# A nanobody at a helical surface of a Deinococcus protein

A tryptophan sits in a helix of our target, a cytoplasmic protein from Deinococcus, with phenylalanines and acidic residues around it. Let's follow a nanobody against this surface. Every structure here is modelled, and every change in binding is judged by computation, with nothing measured at the bench.

Here is the target: MPEGTVTREEAIWQFCGFHRHLLKRSAQCGCFYCLRLFSPSEIEAWTDHEQTALCPHCCIDAVLPDVPLYVLDAELLRAMHEAFF

And our starting nanobody: QWQLVESGGGLVQAGGSLRLSCTASGFTVDLYMMGWYRQTAGNEREWVAFIDVLGYTSYADSVKGRFTISRDNAKNTVYLQMNSLKPEDTAVYYCATTRYLRGGRHYYWGQGTPVTVSS

Folding the sequences together gives this model.
Amino acid sequence: MPEGTVTREEAIWQFCGFHRHLLKRSAQCGCFYCLRLFSPSEIEAWTDHEQTALCPHCCIDAVLPDVPLYVLDAELLRAMHEAFF
Amino acid sequence: QWQLVESGGGLVQAGGSLRLSCTASGFTVDLYMMGWYRQTAGNEREWVAFIDVLGYTSYADSVKGRFTISRDNAKNTVYLQMNSLKPEDTAVYYCATTRYLRGGRHYYWGQGTPVTVSS
């Protein structure tokens, strides 16, 4: 059977859902649909049984937490936007 | 082709235990978030548990303290250990993952394994 392969962007995307625990520990988060960085405290709406954030600015479930596996900055958000949108 | 195959369901008396298995092919289970869901007739699938790529686990309130999700990367398998079973846990149990590709989010589901808990 063929082995699955994962791009860097696909691997990073795994952190955009079911991530409430990670957001509690993040100083910043970012939405790669609208390209804004913001504090997790601004998040008011959730989906997936309250486990997945909706962006407070555009309402899209494209919010990335701040984790050591990547550098969360504007360049990353643009790259993710282009890969998926 | 990505496939998920659940096993380990069956009939068990209330208070008993079962361990469900979900073996993956076409991808490795440590690179994707893996979840368990369940469904009763006439209802939507209900989320039960997930394990993320970092090993963080989370559970629905109705199963916290009784169910444990785990992963064995060598066997490419995710487990759901179900203890202190109740009749209301009766359902078909599914494992699932998602993949994000150009063109959108895609869910992959197993065939399901039925669990019946008798009183």
């Amino acid at each position: 059977m063929p082995e699955g392969t994962v791009t860097r962007e696909e691997a990073i995307w795994q952190f955009c859902g079911f991530h409430r625990h990670l957001l509690k520990r993040s100083a910043q988060c970012g939405c790669f649909y609208c390209l804004r960085l913001f504090s997790p405290s601004e998040i008011e709406a959730w989906t997936d049984h309250e486990q997945t954030a909706l962006c407070p600015h555009c309402c899209i479930d494209a919010v990335l937490p701040d984790v050591p596996l990547y550098v969360l900055d504007a360049e990353l958000l643009r790259a993710m936007h282009e890969a998926f949108f | 082709q990505w496939q998920l195959v659940e096993s380990g369901g069956g009939l068990v008396q209330a208070g008993g235990s079962l361990r469900l298995s979900c073996t993956a092919s076409g991808f490795t289970v440590d690179l994707y978030m893996m979840g368990w869901y369940r469904q009763t007739a006439g209802n939507e699938r209900e989320w039960v548990a997930f394990i993320d790529v970092l090993g963080y686990t989370s559970y629905a309130d109705s199963v916290k303290g009784r169910f444990t999700i785990s992963r064995d990367n060598a066997k490419n398998t995710v487990y759901l250990q179900m203890n202190s079973l109740k009749p209301e846990d009766t359902a078909v149990y599914y494992c699932a993952t998602t993949r994000y590709l150009r063109g959108g989010r895609h869910y992959y589901w197993g065939q399901g394994t039925p669990v019946t808990v008798s009183s």

Numbering runs sequentially along each chain, without an antibody scheme. Each round makes replacements in the current lead, the best design so far, in its framework or its binding loops, the CDRs.

## The framework face and neighboring loops

Round 1 pairs F50M with L54I. In CDR2, F50 rests against target F18 and Q51, and L54 against target F15. The pair is predicted to weaken binding. No reliable pose emerges, so we can't read new contacts.

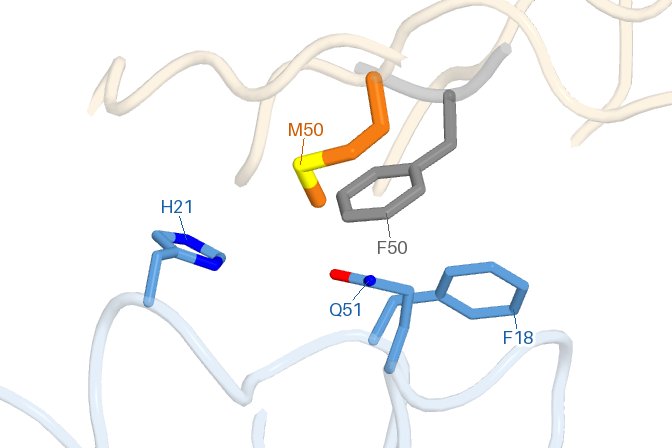
F50M near target F18, H21 and Q51, with the old side chain gray, the new one orange and target residues blue. Here and below, any dashes link polar atoms that lie close in one sampled model; a bond that most other predictions lack is treated as absent in the text.

Round 2 tries F50V with Y32W. In CDR1, Y32 touches target V6, E10 and Q14, hydrogen-bonding to E10. These replacements are expected to hurt, and the pose is too uncertain to say why.

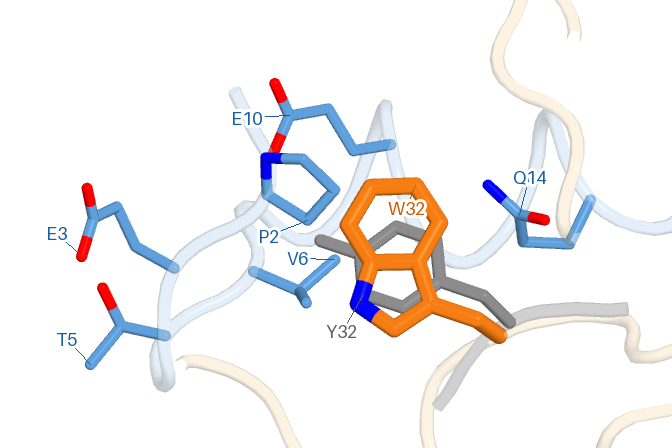
Y32W beside target V6, E10 and Q14.

Round 3 combines Y32H with T98F, where the CDR3 threonine grazes target Q14. Predicted binding weakens. Again there is no dependable pose, and we keep the starting design.

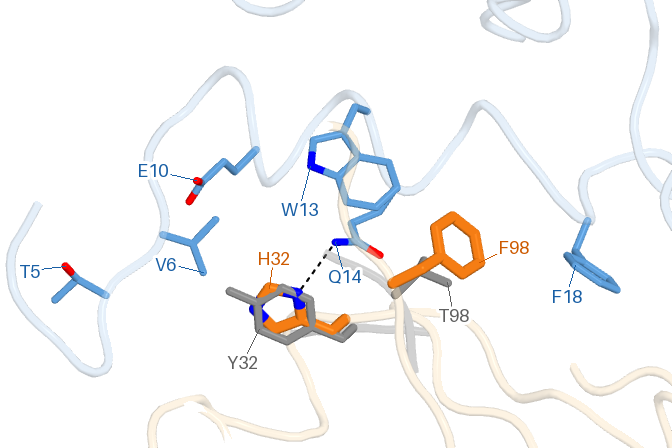
Y32H and T98F among target E10, W13, Q14 and F18.

Round 4 brings Y56L and R99N. Binder Y56 leans on target H21, while R99 forms a salt bridge with target E10. The change is expected to hurt. Losing either interaction could matter, but the model can't place this variant reliably.

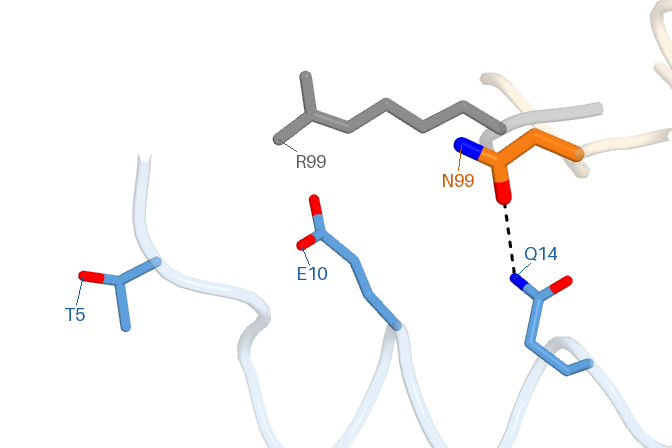
R99N near target T5, E10 and Q14.

## Around the target's tryptophan

Round 5 makes one replacement, Y100R, where the CDR3 tyrosine lies against target W13, C16 and F84. It is predicted to strengthen binding, and enters the current lead. The arginine contacts target W13, F84 and F85, perhaps because its flat, positive tip suits aromatic rings and the nearby C-terminus. Elsewhere, binder T98 gains contact with target W13, and F50 loses target Q51.

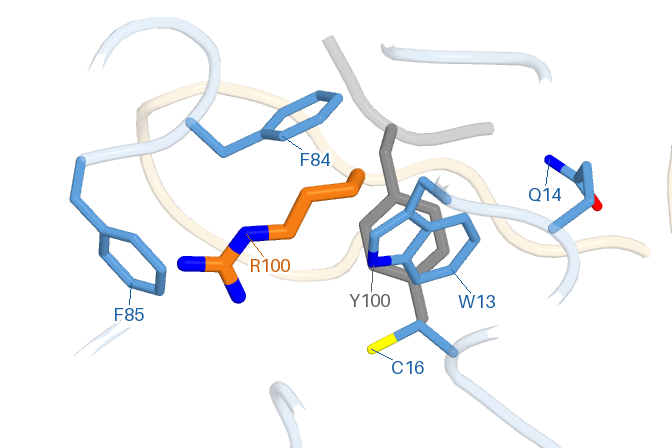
Y100R among target W13, C16, F84 and F85.

Round 6 tests F27T and R99K. Binder F27 brushes target E3, and R99 both rests on and pairs with target E10. Weaker binding is predicted. T27 has no stable partner, and K99 only skims target E10 and W13. The salt bridge is gone, suggesting that positive charge alone may not suffice.

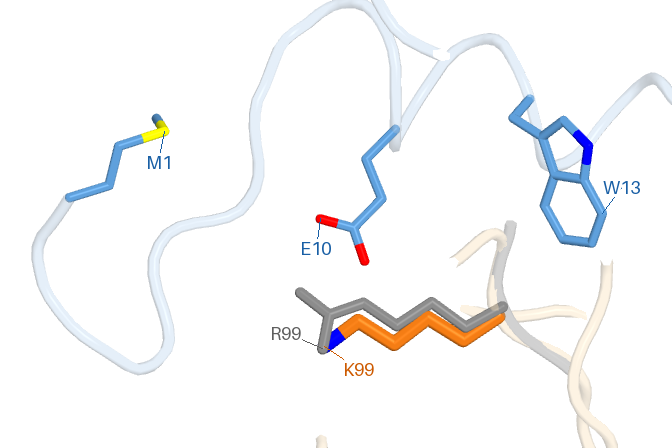
R99K near target M1, E10 and W13.

Round 7 introduces M33L and R102K. Binder M33 touches target W13, Q14, G17 and F18, while R102 hydrogen-bonds to the backbone of target E82 and F85. The pair is expected to help greatly, and both carry forward. L33 retains the F18 contact and a backbone hydrogen bond to Q14; K102 keeps the E82 bond and lies against target F84. Binder W47 loses target F18. These contacts don't readily explain so large a gain, and neither replacement can take sole credit.

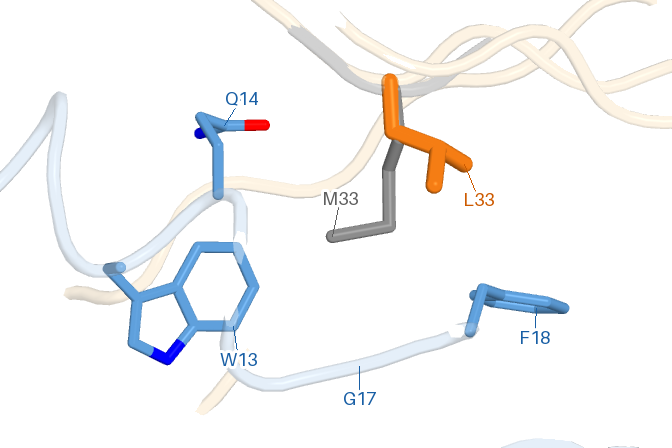
M33L beside target W13, Q14, G17 and F18.

## Across CDR2 and CDR3

Round 8 takes F50M alone, replacing the ring that meets target F18 and Q51. This is predicted to weaken binding. Methionine keeps F18 but loses Q51, although binder W47 regains F18 and Y56 gains a hydrogen bond to target R25. A broad, rigid ring probably fills this space better than a flexible chain.

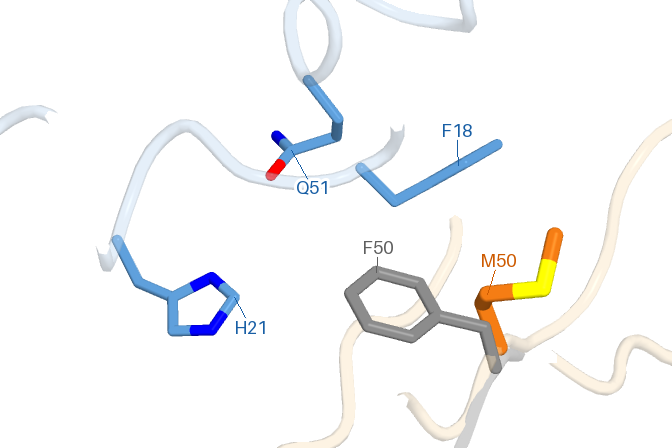
F50M with target F18, H21 and Q51.

Round 9 combines R99Y and R100F. Binder R99 pairs with target E10; R100 contacts target W13, F84 and F85 and hydrogen-bonds to the F84 backbone. Predicted binding falls sharply. F100 keeps the aromatic neighbors but cannot make that bond, while Y99 leaves E10 for target M1 and P2. The lost charges and polar contacts likely outweigh new contacts elsewhere, though we can't separate the two replacements.

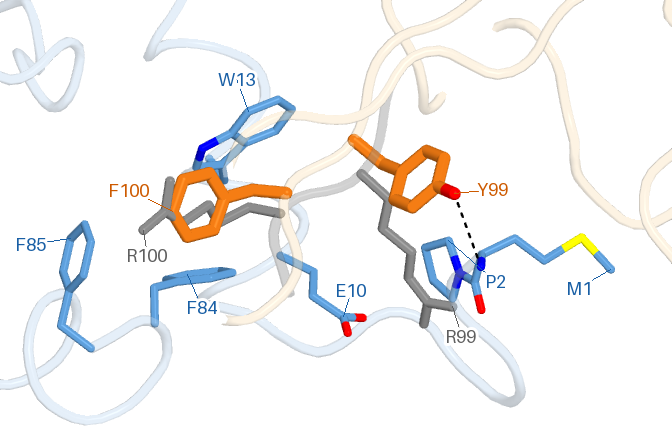
R99Y and R100F with target M1, E10, W13, F84 and F85.

Round 10 tries S58N and L101T, at binder residues that lightly touch target Q51 and F84, respectively. Together they are expected to help, and both join the current lead. N58 hydrogen-bonds to Q51, T101 still only grazes F84, and binder W47 recovers target F18. The longer reach of asparagine is a plausible explanation, though it isn't tested alone.

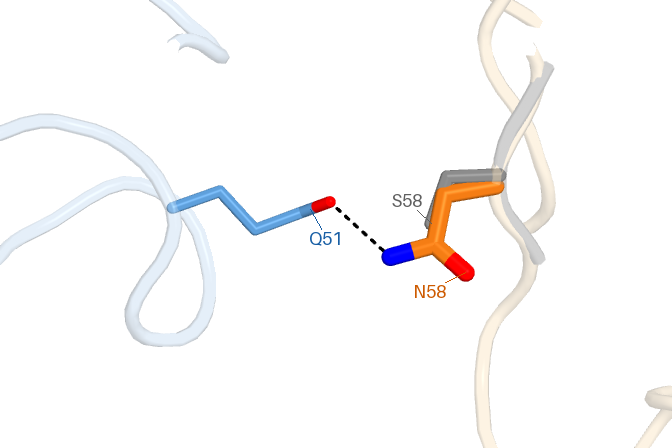
S58N beside target Q51.

## Along the helix bearing Q14

Round 11 pairs Y32N with V53I. Binder Y32 hydrogen-bonds to target E10 and rests on E10 and Q14; V53 sits against target Q14 and F15. The combination is expected to hurt badly. N32 bonds to Q14 instead of E10, I53 keeps valine's partners, and binder W47 loses target Q51. Shortening one side chain while enlarging another beside Q14 may disturb the fit.

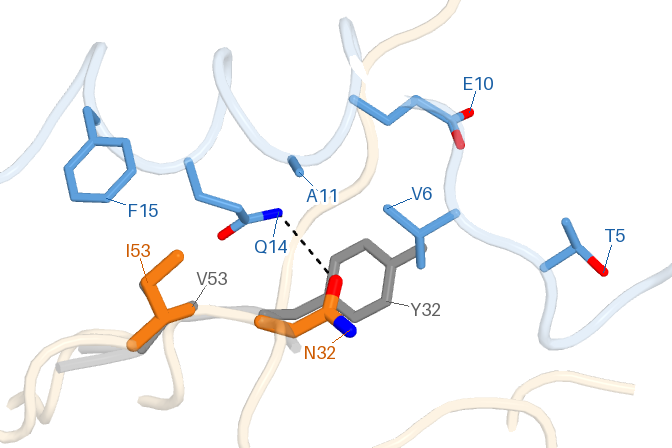
Y32N and V53I near target E10, Q14 and F15.

Round 12 makes Y32N with T98Y, where the threonine now just brushes target W13. The prediction is weaker binding. N32 again trades target E10 for Q14, and Y98 reaches target W13 and F18. Meanwhile, binder R100 loses its bond to target F84, and K102 its contact with target A83, so the added packing may come at a cost.

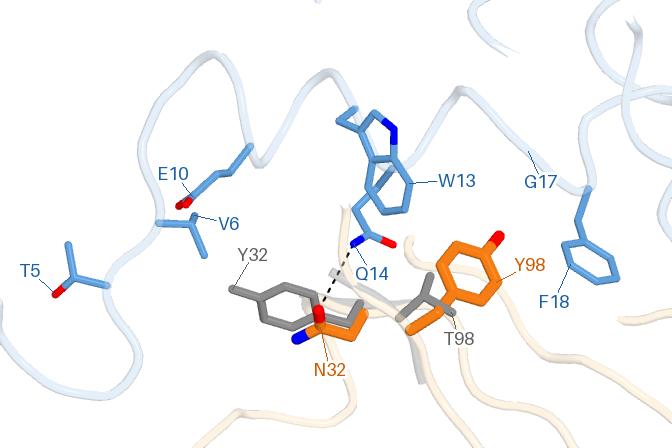
Y32N and T98Y among target E10, W13, Q14 and F18.

Round 13 joins T98Y to T28S, at a CDR1 threonine that skims target P2 and G4. Predicted binding is about the same, so the current lead stays. S28 grazes only G4. Y98 again meets target W13 and F18 while K102 loses target A83, possibly an even trade.

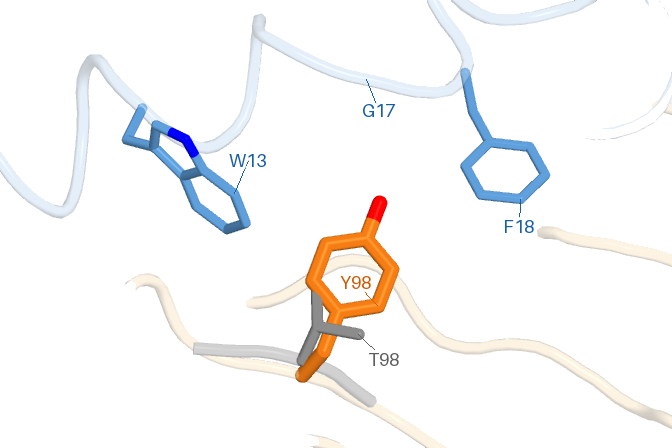
T98Y beside target W13, G17 and F18.

Round 14 combines D30S, at a binder residue with no lasting target contact, and Y32N, at the tyrosine bonded to target E10. Little change in binding is expected, and neither is kept. S30 stays unengaged, while N32 both bonds to and lies against target Q14. Binder G26 gains a backbone hydrogen bond to target E3, and W47 loses target F18. So the tyrosine appears dispensable in some settings.

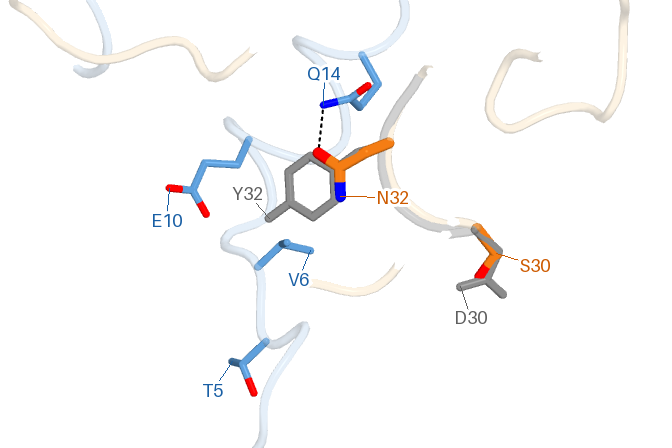
D30S and Y32N near target V6, E10 and Q14.

Round 15 puts V53I with T98Y, replacing the valine against target Q14 and F15 and the threonine near target W13. This is predicted to weaken binding. I53 keeps those partners and Y98 meets W13 and F18, but binder Y32, W47 and K102 lose contact with target Q14, F18 and A83, respectively. Both isoleucine variants fare poorly, which suggests limited room at position 53.

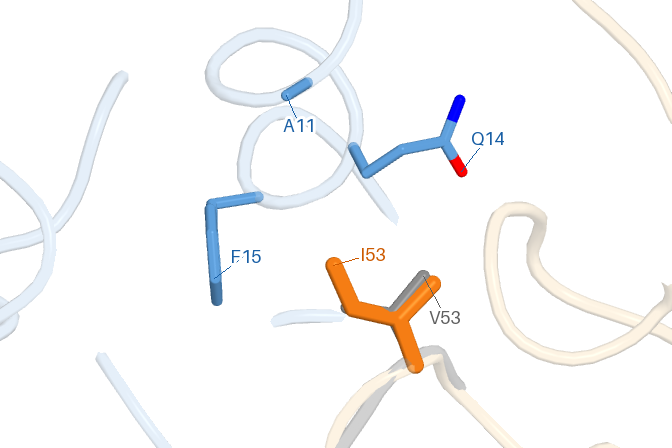
V53I beside target A11, Q14 and F15.

Round 16 tests L31V and Y56R. Binder L31 lightly touches target G4, V6 and Q14, and Y56 rests on target H21. A large loss of binding is predicted, with no trustworthy pose. Round 4 also removes this tyrosine, so its ring may matter, but neither round isolates it.

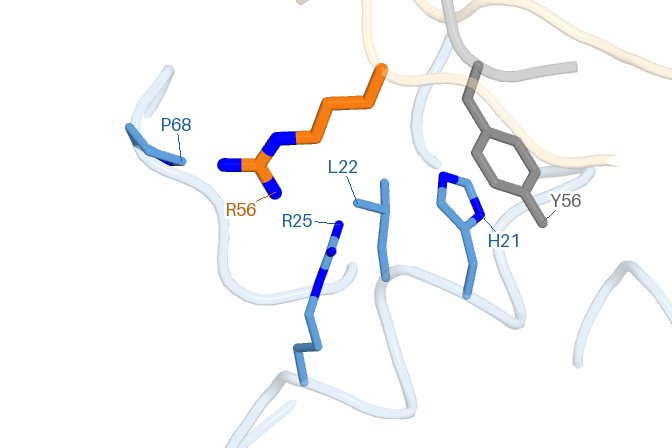
Y56R near target H21, L22 and R25.

Round 17 makes T98Y by itself, at the threonine grazing target W13. It is expected to neither help nor hurt appreciably, and the threonine stays. The ring settles against target W13 and F18, while binder K102 again loses target A83. Added contact in one place apparently need not improve the whole.

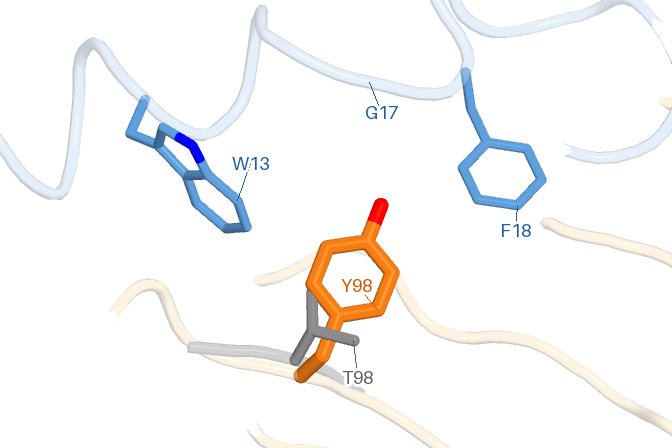
T98Y with target W13, G17 and F18.

## The whole interface

The best design is the lead from round 10, carrying M33L, S58N, Y100R, L101T and R102K. It has a confidently modelled interface and is predicted to bind far more strongly than the start.

Its sequence is: QWQLVESGGGLVQAGGSLRLSCTASGFTVDLYLMGWYRQTAGNEREWVAFIDVLGYTNYADSVKGRFTISRDNAKNTVYLQMNSLKPEDTAVYYCATTRRTKGGRHYYWGQGTPVTVSS

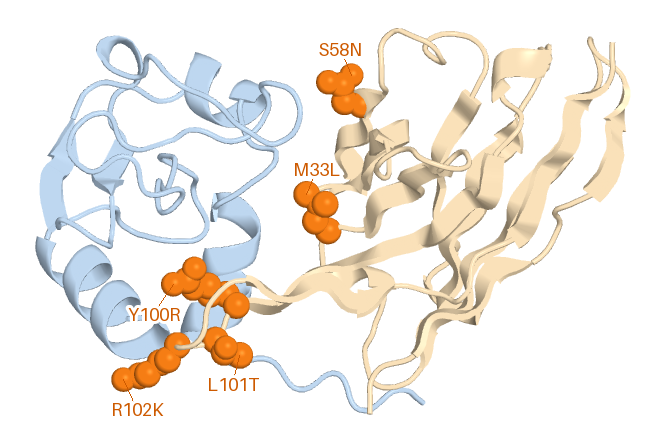
The final complex, with the target pale blue, the binder pale orange and side chains that differ from the start as orange spheres.

So what does this target want? The predictions favor long, positive side chains in CDR3. Arginine at 100, against target W13, F84 and F85, has the clearest support. Beside it, R99 pairs with target E10, K102 bonds to the backbone of target E82, and the untested R105 pairs with target D48.

Around target F18, they favor a hydrophobic patch of binder L33, W47 and F50, with the ring at 50 preferred over methionine. Less directly, they favor a compact valine at 53 against target Q14 and F15, tyrosine at 56 against target H21, and asparagine at 58 for target Q51. Tyrosine at 32 is a sound default, though asparagine is tolerated alongside D30S.

The predictions argue against giving up the rings at 50 and 56, enlarging 53, or exchanging the arginines at 99 and 100 for aromatics, and they offer no reward for extra bulk at 98.